# Fitting a nanobody to a Campylobacter sel1 repeat protein

A phenylalanine on a helix sits at the center of this site on a sel1 repeat family protein from Campylobacter concisus, flanked by aliphatic side chains and acidic residues. The binder is a nanobody. Every structure and binding effect described here is computed, not measured.

Target sequence: MALANFIQEELGDEVQSFAINNTLCNKKYAPGCYNVGWMIERTGGDIGEMMEYYERSCKLGYVGGCARAAWLYEGNFNENRYEQVKKDAKKAKQMRKKACELGDKQSC

Starting nanobody: QVQLVESGGGLVQAGGSLRLSCAASGFTDPIILMAWYRQAPGKEREWVAAIVVHLGIKKYADSVKGRFTISRDNAKNTVYLQMNSLKPEDTAVYYCYVYNSGSYWGQGTQVTVSA

Modelled complex:
Amino acid sequence: MALANFIQEELGDEVQSFAINNTLCNKKYAPGCYNVGWMIERTGGDIGEMMEYYERSCKLGYVGGCARAAWLYEGNFNENRYEQVKKDAKKAKQMRKKACELGDKQSC
Amino acid sequence: QVQLVESGGGLVQAGGSLRLSCAASGFTDPIILMAWYRQAPGKEREWVAAIVVHLGIKKYADSVKGRFTISRDNAKNTVYLQMNSLKPEDTAVYYCYVYNSGSYWGQGTQVTVSA
Repeated sequence: MALANFIQEELGDEVQSFAINNTLCNKKYAPGCYNVGWMIERTGGDIGEMMEYYERSCKLGYVGGCARAAWLYEGNFNENRYEQVKKDAKKAKQMRKKACELGDKQSC
Repeated sequence: QVQLVESGGGLVQAGGSLRLSCAASGFTDPIILMAWYRQAPGKEREWVAAIVVHLGIKKYADSVKGRFTISRDNAKNTVYLQMNSLKPEDTAVYYCYVYNSGSYWGQGTQVTVSA
């Protein structure tokens, strides 16, 4: 389906990439959820939605989502852009356990 | 069924402000992008502002940068256009636009800015 001309010319590639990955995430493809989370992070979108997508990616079995969510919940960042992520040691431990089970030895 | 419910238009004096809303409902596919367009009498419909849902991507036409702000309610499929420092040349019918895998247009809301 074609977008309006300006939107297609200025935003087409990012809109298409987001649409593809969000559709894959909704169909339970874990890397799709991770990619949406990363797009939210990279573009400065809503932090809560970013965390939700990373957690969904983890629950669906993608190690990258587990590791990223854990890192954010542990508060291991020095950058102001993440300051709205509330530290949550219990969630971080949960995500690290899942990442370990999925093969990330650093999370063990 | 798909519905786009627009509100917030009206008559305002130059220098004033208005806030447009568009509530989207009935979509079976996820909404990807929401935008505002406008059409002044005798002119072609033109893009005003756009926001990519969830992402931090917002874009504005040069004629409105610094005066208009597009935003979205994270819990709802509702997009807003905060219009400040309004000028008579902003007078137009403002249309809500939604993209998911198809294009959907609202019926429009009149904004009239008097000198």

Numbering is sequential along each chain, not an antibody scheme. All changes are in the nanobody, and each mutant is built on and compared with the best design so far.

## Mutant 1

How does p.Leu33Ile/p.Ile57Phe/p.Ser103Asp fare?

Result: The modelled interface deteriorates, and no reliable pose emerges. Before the changes, Leu33 in CDR1 rests on target Ile7, Ile57 in CDR2 meets target Leu11, Glu14 and Thr43, and Ser103 in CDR3 is peripheral. Reshaping both nonpolar side chains may spoil their fit.

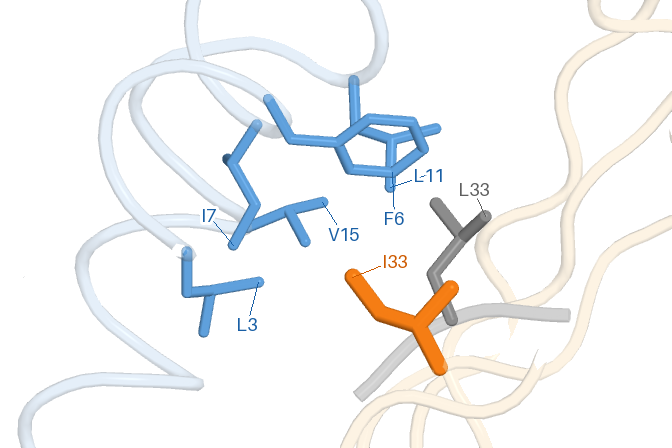
The p.Leu33Ile change near target Ile7 and Leu11, with the old side chain gray, the new one orange and target residues blue. Throughout, dashed lines are the polar contacts of just the one model drawn; only those that persist from model to model count as bonds in the text.

## Mutant 2

What follows from p.Gly56Leu/p.Tyr99Trp/p.Ser101Glu?

Result: Computed binding drops sharply, leaving the placement uncertain. Gly56 in CDR2 makes a backbone hydrogen bond to target Thr43, and leucine could restrict that backbone. In CDR3, Tyr99 covers target Met1, Leu3 and Val15, while Ser101 grazes Met1. No single change can be blamed.

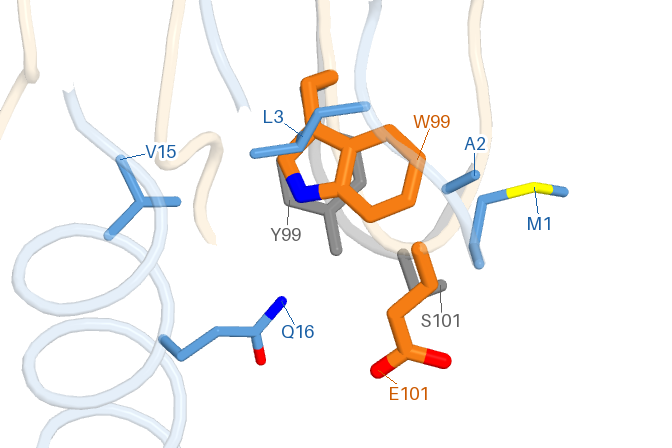
The p.Tyr99Trp/p.Ser101Glu changes, overlaid on the earlier pose, near target Met1, Leu3 and Val15.

## Mutant 3

What does p.His54Gln do alone?

Result: The mutant is predicted to bind far more weakly and cannot be placed with confidence. His54 in CDR2 lies against target Phe18, Ile40, Glu49 and Tyr53, hydrogen bonding to Glu49. Glutamine can also donate hydrogen bonds, but its flexible, polar side chain probably suits the nonpolar surroundings less well.

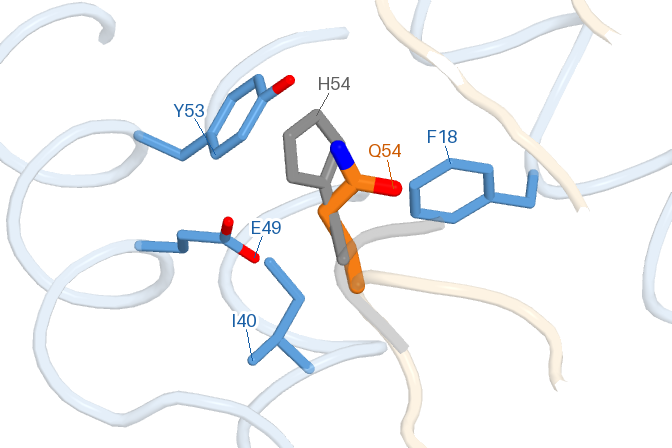
The p.His54Gln change among target Phe18, Ile40, Glu49 and Tyr53.

## Mutant 4

How does p.Leu55Ile/p.Tyr99His/p.Gly102Phe compare?

Result: It is far inferior by the score, with no dependable pose. Leu55 in CDR2 nestles against target Phe18, Met39 and Ile40, where isoleucine's earlier branch may fit poorly. Histidine offers less nonpolar surface than Tyr99, and Gly102 in CDR3 has no lasting contact to build on.

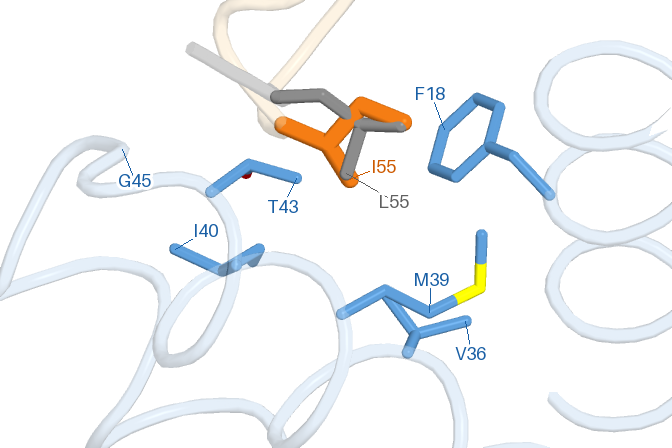
The p.Leu55Ile change beside target Phe18, Met39 and Ile40.

## Mutant 5

What happens in CDR3 with p.Tyr97His/p.Ser101Asp/p.Gly102Ser?

Result: Computed binding goes down and the pose becomes uncertain. Tyr97 only brushes target Leu3, Ala4 and Ile7, and the other positions contribute little directly. Added polarity beside this nonpolar stretch may hurt, but such sparse contacts cannot settle the cause.

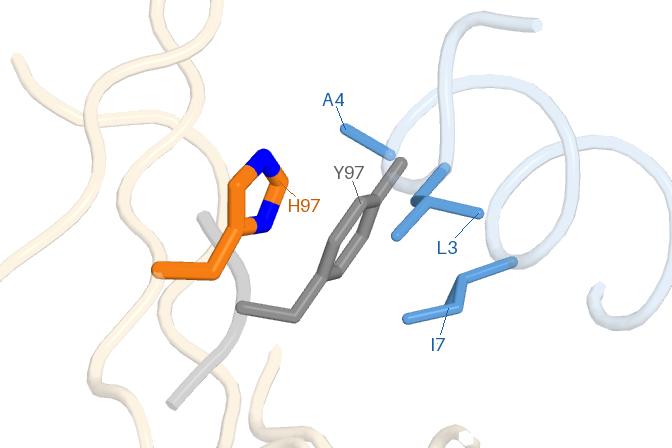
The p.Tyr97His change near target Leu3, Ala4 and Ile7.

## Mutant 6

What is the effect of p.Pro30His/p.Ala35Tyr/p.Val52Met?

Result: The set is predicted to diminish binding greatly, and no convincing complex forms. In CDR1, Pro30 skims target Asn22 and Asn26, and Ala35 skims target Ile7. Val52 in CDR2 leans on target Phe18. Every replacement is larger, so crowding is plausible.

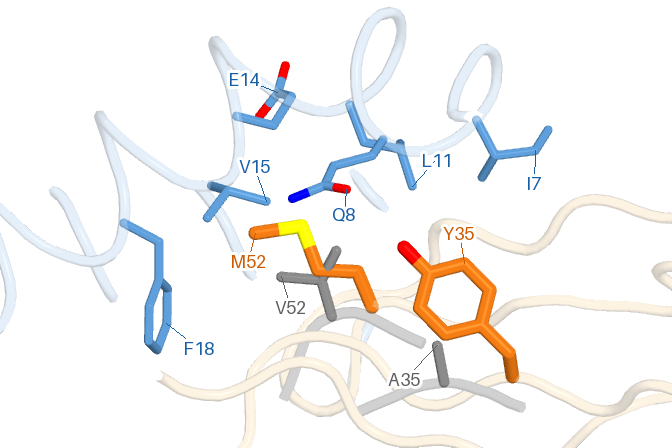
The p.Val52Met/p.Ala35Tyr changes facing target Ile7, Val15 and Phe18.

## Mutant 7

Where does p.His54Asn/p.Lys59Glu/p.Ser101Leu lead?

Result: The modelled interface deteriorates badly, with no settled arrangement. Asparagine, like glutamine, puts a polar amide where His54 meets target Phe18 and Ile40. Lys59 in CDR2 lies on target Leu11, and reversing its charge near an acidic helix may add to the cost.

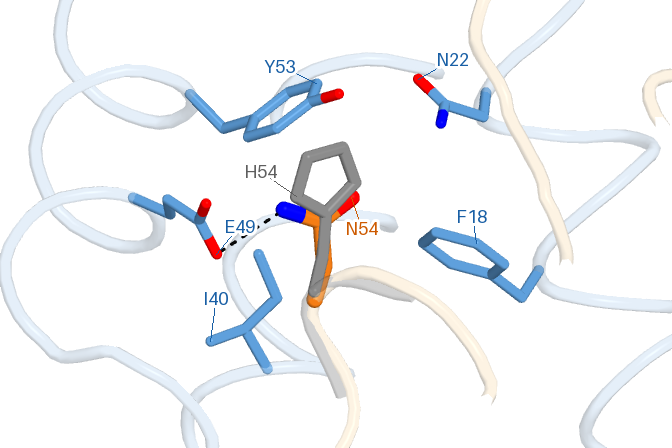
The p.His54Asn change near target Phe18, Ile40 and Glu49.

## Mutant 8

What does p.Ser101Arg do by itself?

Result: Computed binding is essentially unchanged, so the change is not kept. Serine grazes target Met1, and arginine finds no lasting partner. Its long, charged side chain presumably stays in solvent.

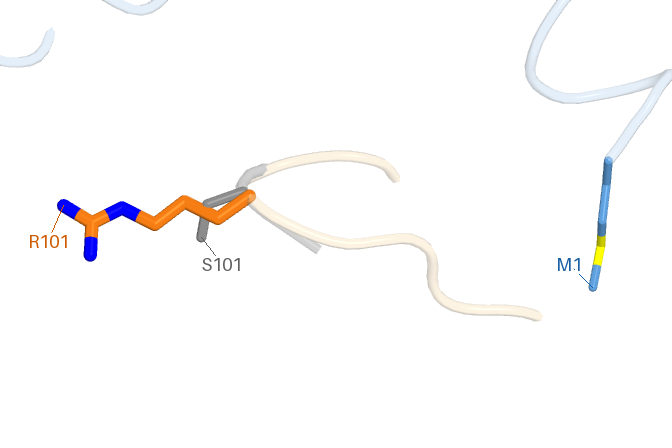
The p.Ser101Arg change near target Met1.

## Mutant 9

How does p.Val53Ala/p.Leu55Met/p.Tyr99Phe perform?

Result: It is predicted to bind more weakly, and its position is unresolved. Val53 in CDR2 has only slight contact with target Phe18, whereas Leu55 and Tyr99 are well engaged. The replacements are all nonpolar, which suggests that hydrophobicity alone is not enough.

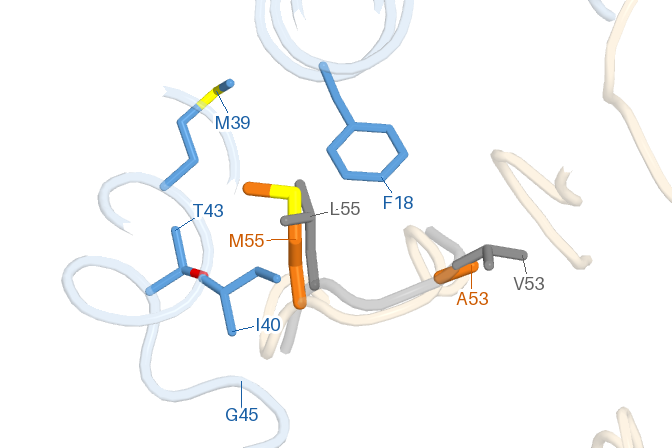
The p.Leu55Met/p.Val53Ala changes near target Phe18, Met39 and Ile40.

## Mutant 10

What comes of p.Val52Phe/p.His54Lys/p.Tyr97Val?

Result: Computed binding falls steeply, with no trustworthy pose. Phenylalanine adds bulk where Val52 already meets target Phe18, and valine shortens Tyr97's reach toward target Ile7. Lysine might pair with target Glu49, but would bring charge into a largely nonpolar recess.

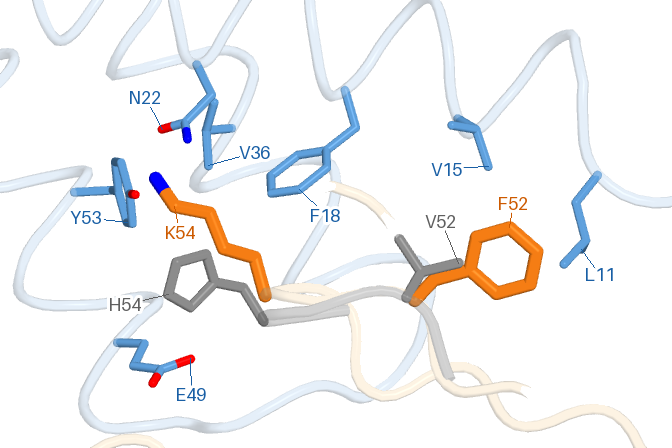
The p.His54Lys/p.Val52Phe changes, overlaid on the earlier pose, near target Phe18, Glu49 and Tyr53.

## Mutant 11

What does the model make of p.Leu33Ile/p.Leu55Phe/p.Tyr99Trp?

Result: The mutant is far inferior by the score and lacks a credible placement. It alters side chains resting on target Ile7, Phe18 and Leu3, respectively. A rigid ring at 55 may sit awkwardly against target Met39 and Ile40, though its effect is not isolated.

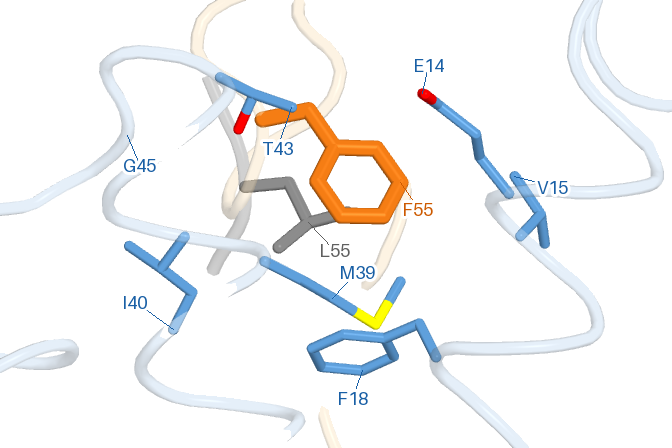
The p.Leu55Phe change beside target Phe18, Met39 and Ile40.

## Mutant 12

How does p.His54Leu/p.Tyr99Trp/p.Ser101Leu turn out?

Result: The modelled interface improves, making this the best design so far. Leu54 keeps histidine's packing partners and trades the hydrogen bond to target Glu49 for a backbone-to-backbone one with target Asp46. Trp99 shifts onto target Ile7, Gln16 and Ala19, and Leu101 also reaches Ala19.

Nanobody Ala50 gains contact with target Phe6, while nanobody Leu33 and Tyr37 leave target Ile7 and Tyr37 also leaves target Ala4. Better nonpolar coverage may explain the gain. Trp99 and Leu101 each appear in earlier losing mutants, so context matters.

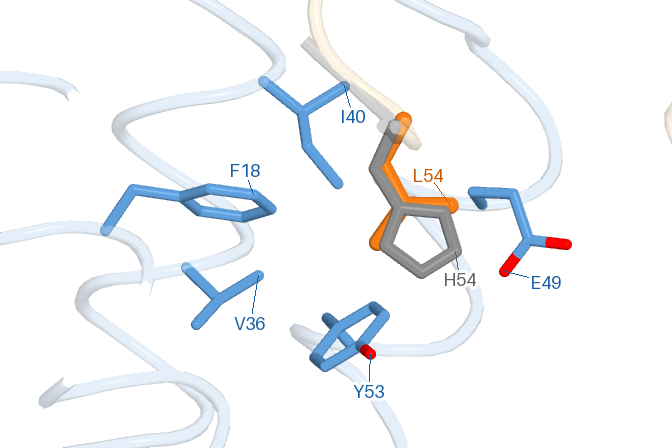
The p.His54Leu change among target Phe18, Ile40, Glu49 and Tyr53.

## Mutant 13

What follows from p.Leu33Ile/p.Val52Met/p.Ile57Val?

Result: Computed binding goes down heavily, and the pose is indeterminate. Leu33 now only brushes target Leu11, Val52 meets target Phe18, and Ile57 rests on target Thr43. Methionine may be too long at 52, or valine too short at 57.

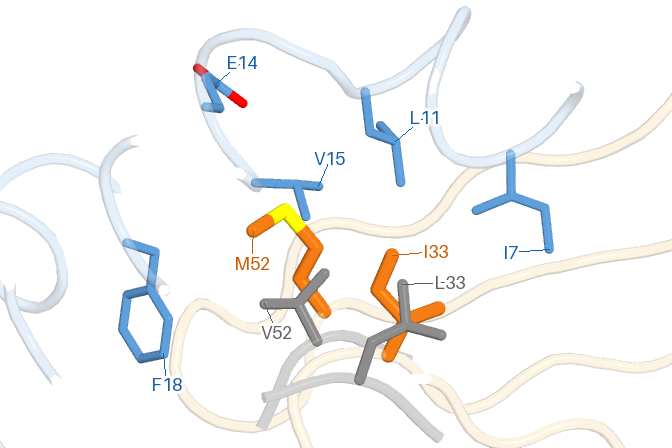
The p.Val52Met/p.Leu33Ile changes near target Ile7, Leu11 and Phe18.

## Mutant 14

How does p.Thr28Tyr/p.Leu33Ile/p.Leu55Met compare?

Result: It is predicted to bind much more weakly, with no clear docking position. Thr28 in CDR1 has no regular partner, and Leu33 is marginal. That casts suspicion on flexible methionine replacing Leu55 against target Phe18, Met39 and Ile40, although p.Leu33Ile also recurs in losing mutants.

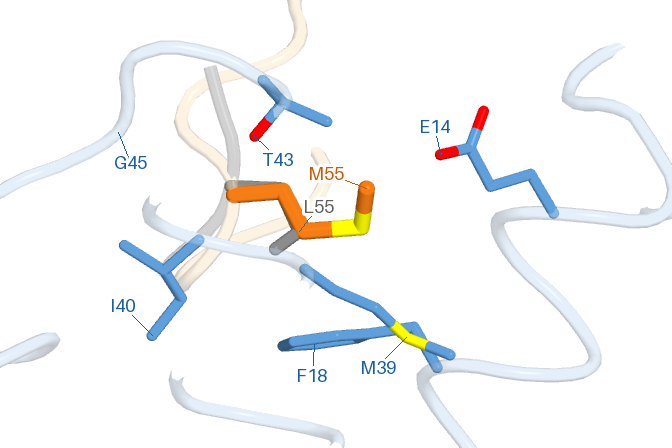
The p.Leu55Met change beside target Phe18, Met39 and Ile40.

## Mutant 15

What happens in CDR2 with p.Leu54Ile/p.Leu55Val/p.Lys59Gly?

Result: The modelled interface deteriorates severely and loses its defined pose. Both leucines pack against target Phe18 and Ile40, and side chains branching nearer the backbone may not fill the same space. Glycine also removes the side chain that lies on target Leu11.

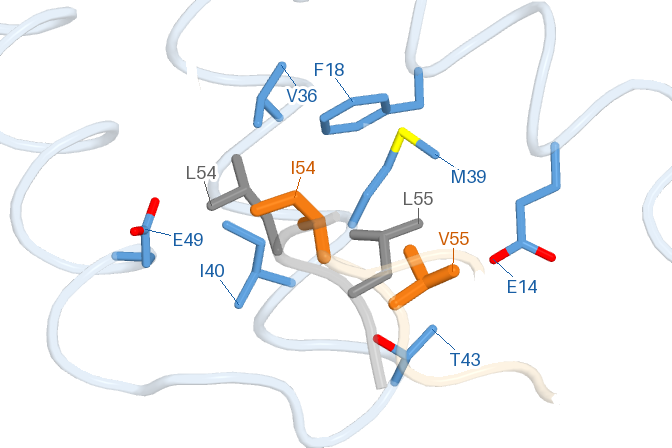
The p.Leu54Ile/p.Leu55Val changes near target Phe18, Met39 and Ile40.

## Mutant 16

What is the effect of p.Pro30Val/p.Val52Ile/p.Val53Pro?

Result: The set is predicted to boost binding and is carried forward. Position 30 moves from target Asn26 to Phe18, and position 52 from Phe18 to target Glu14 and Val15. Pro53 gives up a glancing contact with Phe18 but may stiffen CDR2.

Nanobody Asp29 gains hydrogen bonds to target Asn22 and Asn26, and Leu33 regains target Ile7. The nanobody loses Ala50's contact with target Phe6, Leu54's with target Tyr53, and Gly56's hydrogen bond to target Thr43. The loops seem to settle better along the helix, with credit belonging to the set.

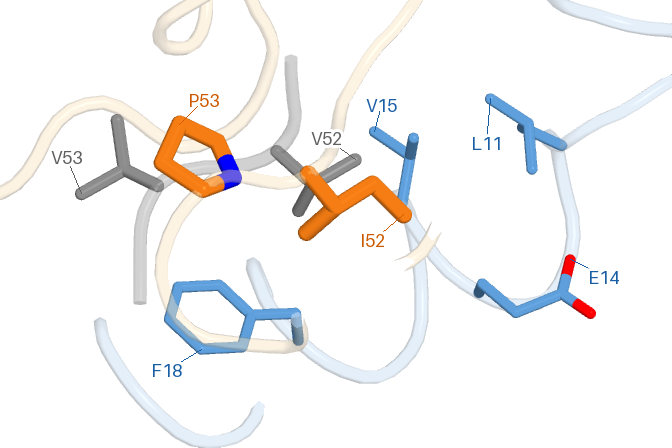
The p.Val52Ile/p.Val53Pro changes near target Glu14, Val15 and Phe18.

## Mutant 17

Where does p.Ile32Leu/p.Trp99Gly/p.Ser103Lys lead?

Result: Computed binding plunges, and no pose is well supported. Glycine removes the broad ring that by now covers target Leu3, Val15 and Ala19, a likely cost. Ile32 in CDR1 is also reshaped where it meets target Phe18 and Ala19, while Ser103 only skims target Ala2.

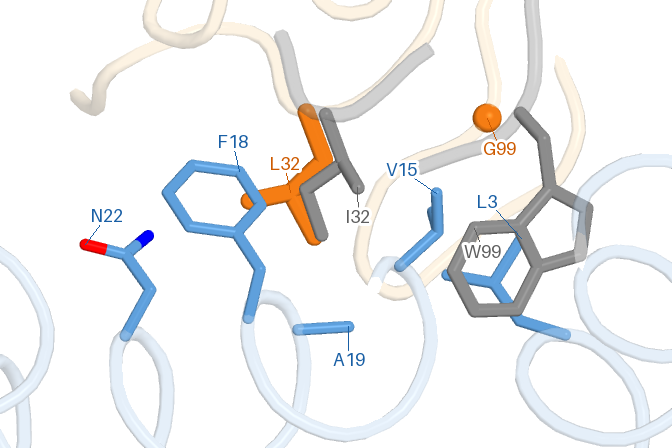
The p.Ile32Leu/p.Trp99Gly changes near target Val15, Phe18 and Ala19.

## Mutant 18

What does p.Lys58Thr do alone?

Result: It is superior by the score and becomes the best design so far. Neither residue at this CDR2 position holds a steady target contact, so the cause is unclear and presumably indirect. Nanobody Ala50 gains contact with target Ile7. At target Asp46, a hydrogen bond from framework Asn74 replaces a salt bridge from framework Arg72.

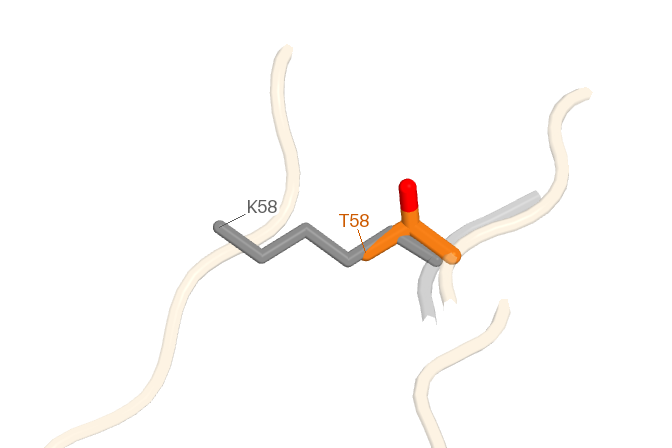
The p.Lys58Thr change, with no target residue close enough to draw.

## Mutant 19

How does p.Leu55Tyr fare?

Result: The mutant is predicted to bind more weakly and is dropped. Tyrosine keeps leucine's packing against target Phe18, Met39, Ile40 and Thr43, and the backbone hydrogen bond to Thr43. Nanobody Ile32 even gains target Val15, and Ile52 gains Phe18. These contacts do not explain the loss, though the ring may fit less comfortably.

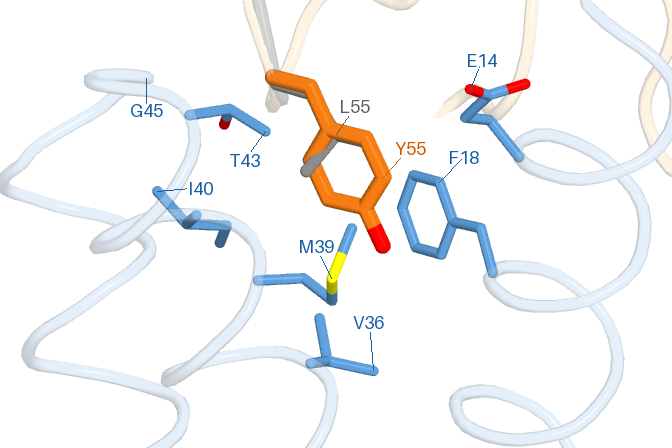
The p.Leu55Tyr change beside target Phe18, Met39, Ile40 and Thr43.

## What does this target want from a binder?

The overall best is mutant 18, carrying p.Pro30Val/p.Val52Ile/p.Val53Pro/p.His54Leu/p.Lys58Thr/p.Tyr99Trp/p.Ser101Leu. It is far superior to the start by the score, and its predicted interface is moderately confident.

Final nanobody: QVQLVESGGGLVQAGGSLRLSCAASGFTDVIILMAWYRQAPGKEREWVAAIIPLLGITKYADSVKGRFTISRDNAKNTVYLQMNSLKPEDTAVYYCYVWNLGSYWGQGTQVTVSA

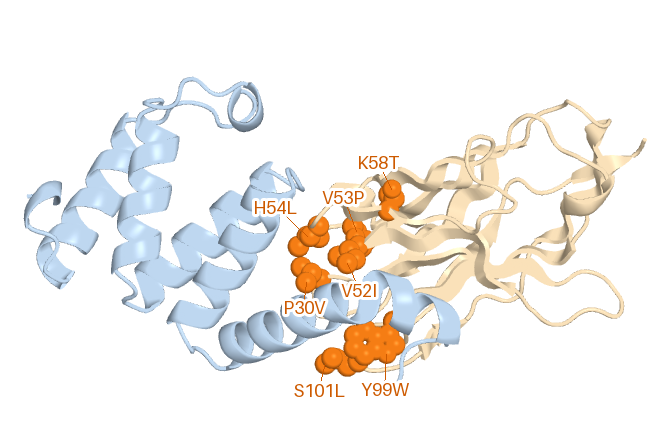
The final complex, with the target pale blue, the nanobody pale orange and side chains that differ from the start as orange spheres.

The predictions favor aliphatic side chains around target Phe18, supplied by nanobody Val30, Ile32, Leu54 and Leu55. Nanobody Ile52 covers target Leu11, Glu14 and Val15, while Trp99 spreads over target Met1, Leu3, Val15 and Ala19 and hydrogen bonds to the backbone of target Ala2. Nanobody Leu33, Tyr37, Trp47, Ala50 and Tyr97 surround target Ile7.

Other polar contacts frame this core: nanobody Asp29 pairs with target Asn22 and Asn26, Asn74 and the Leu54 backbone with target Asp46, and the Leu55 backbone with target Thr43.

The predictions disfavor glutamine at 54 and tyrosine at 55. With less certainty, because the changes come in groups, they argue against asparagine, lysine or isoleucine at 54, other replacements for Leu55, methionine or phenylalanine at 52, isoleucine at 33 and glycine at 99.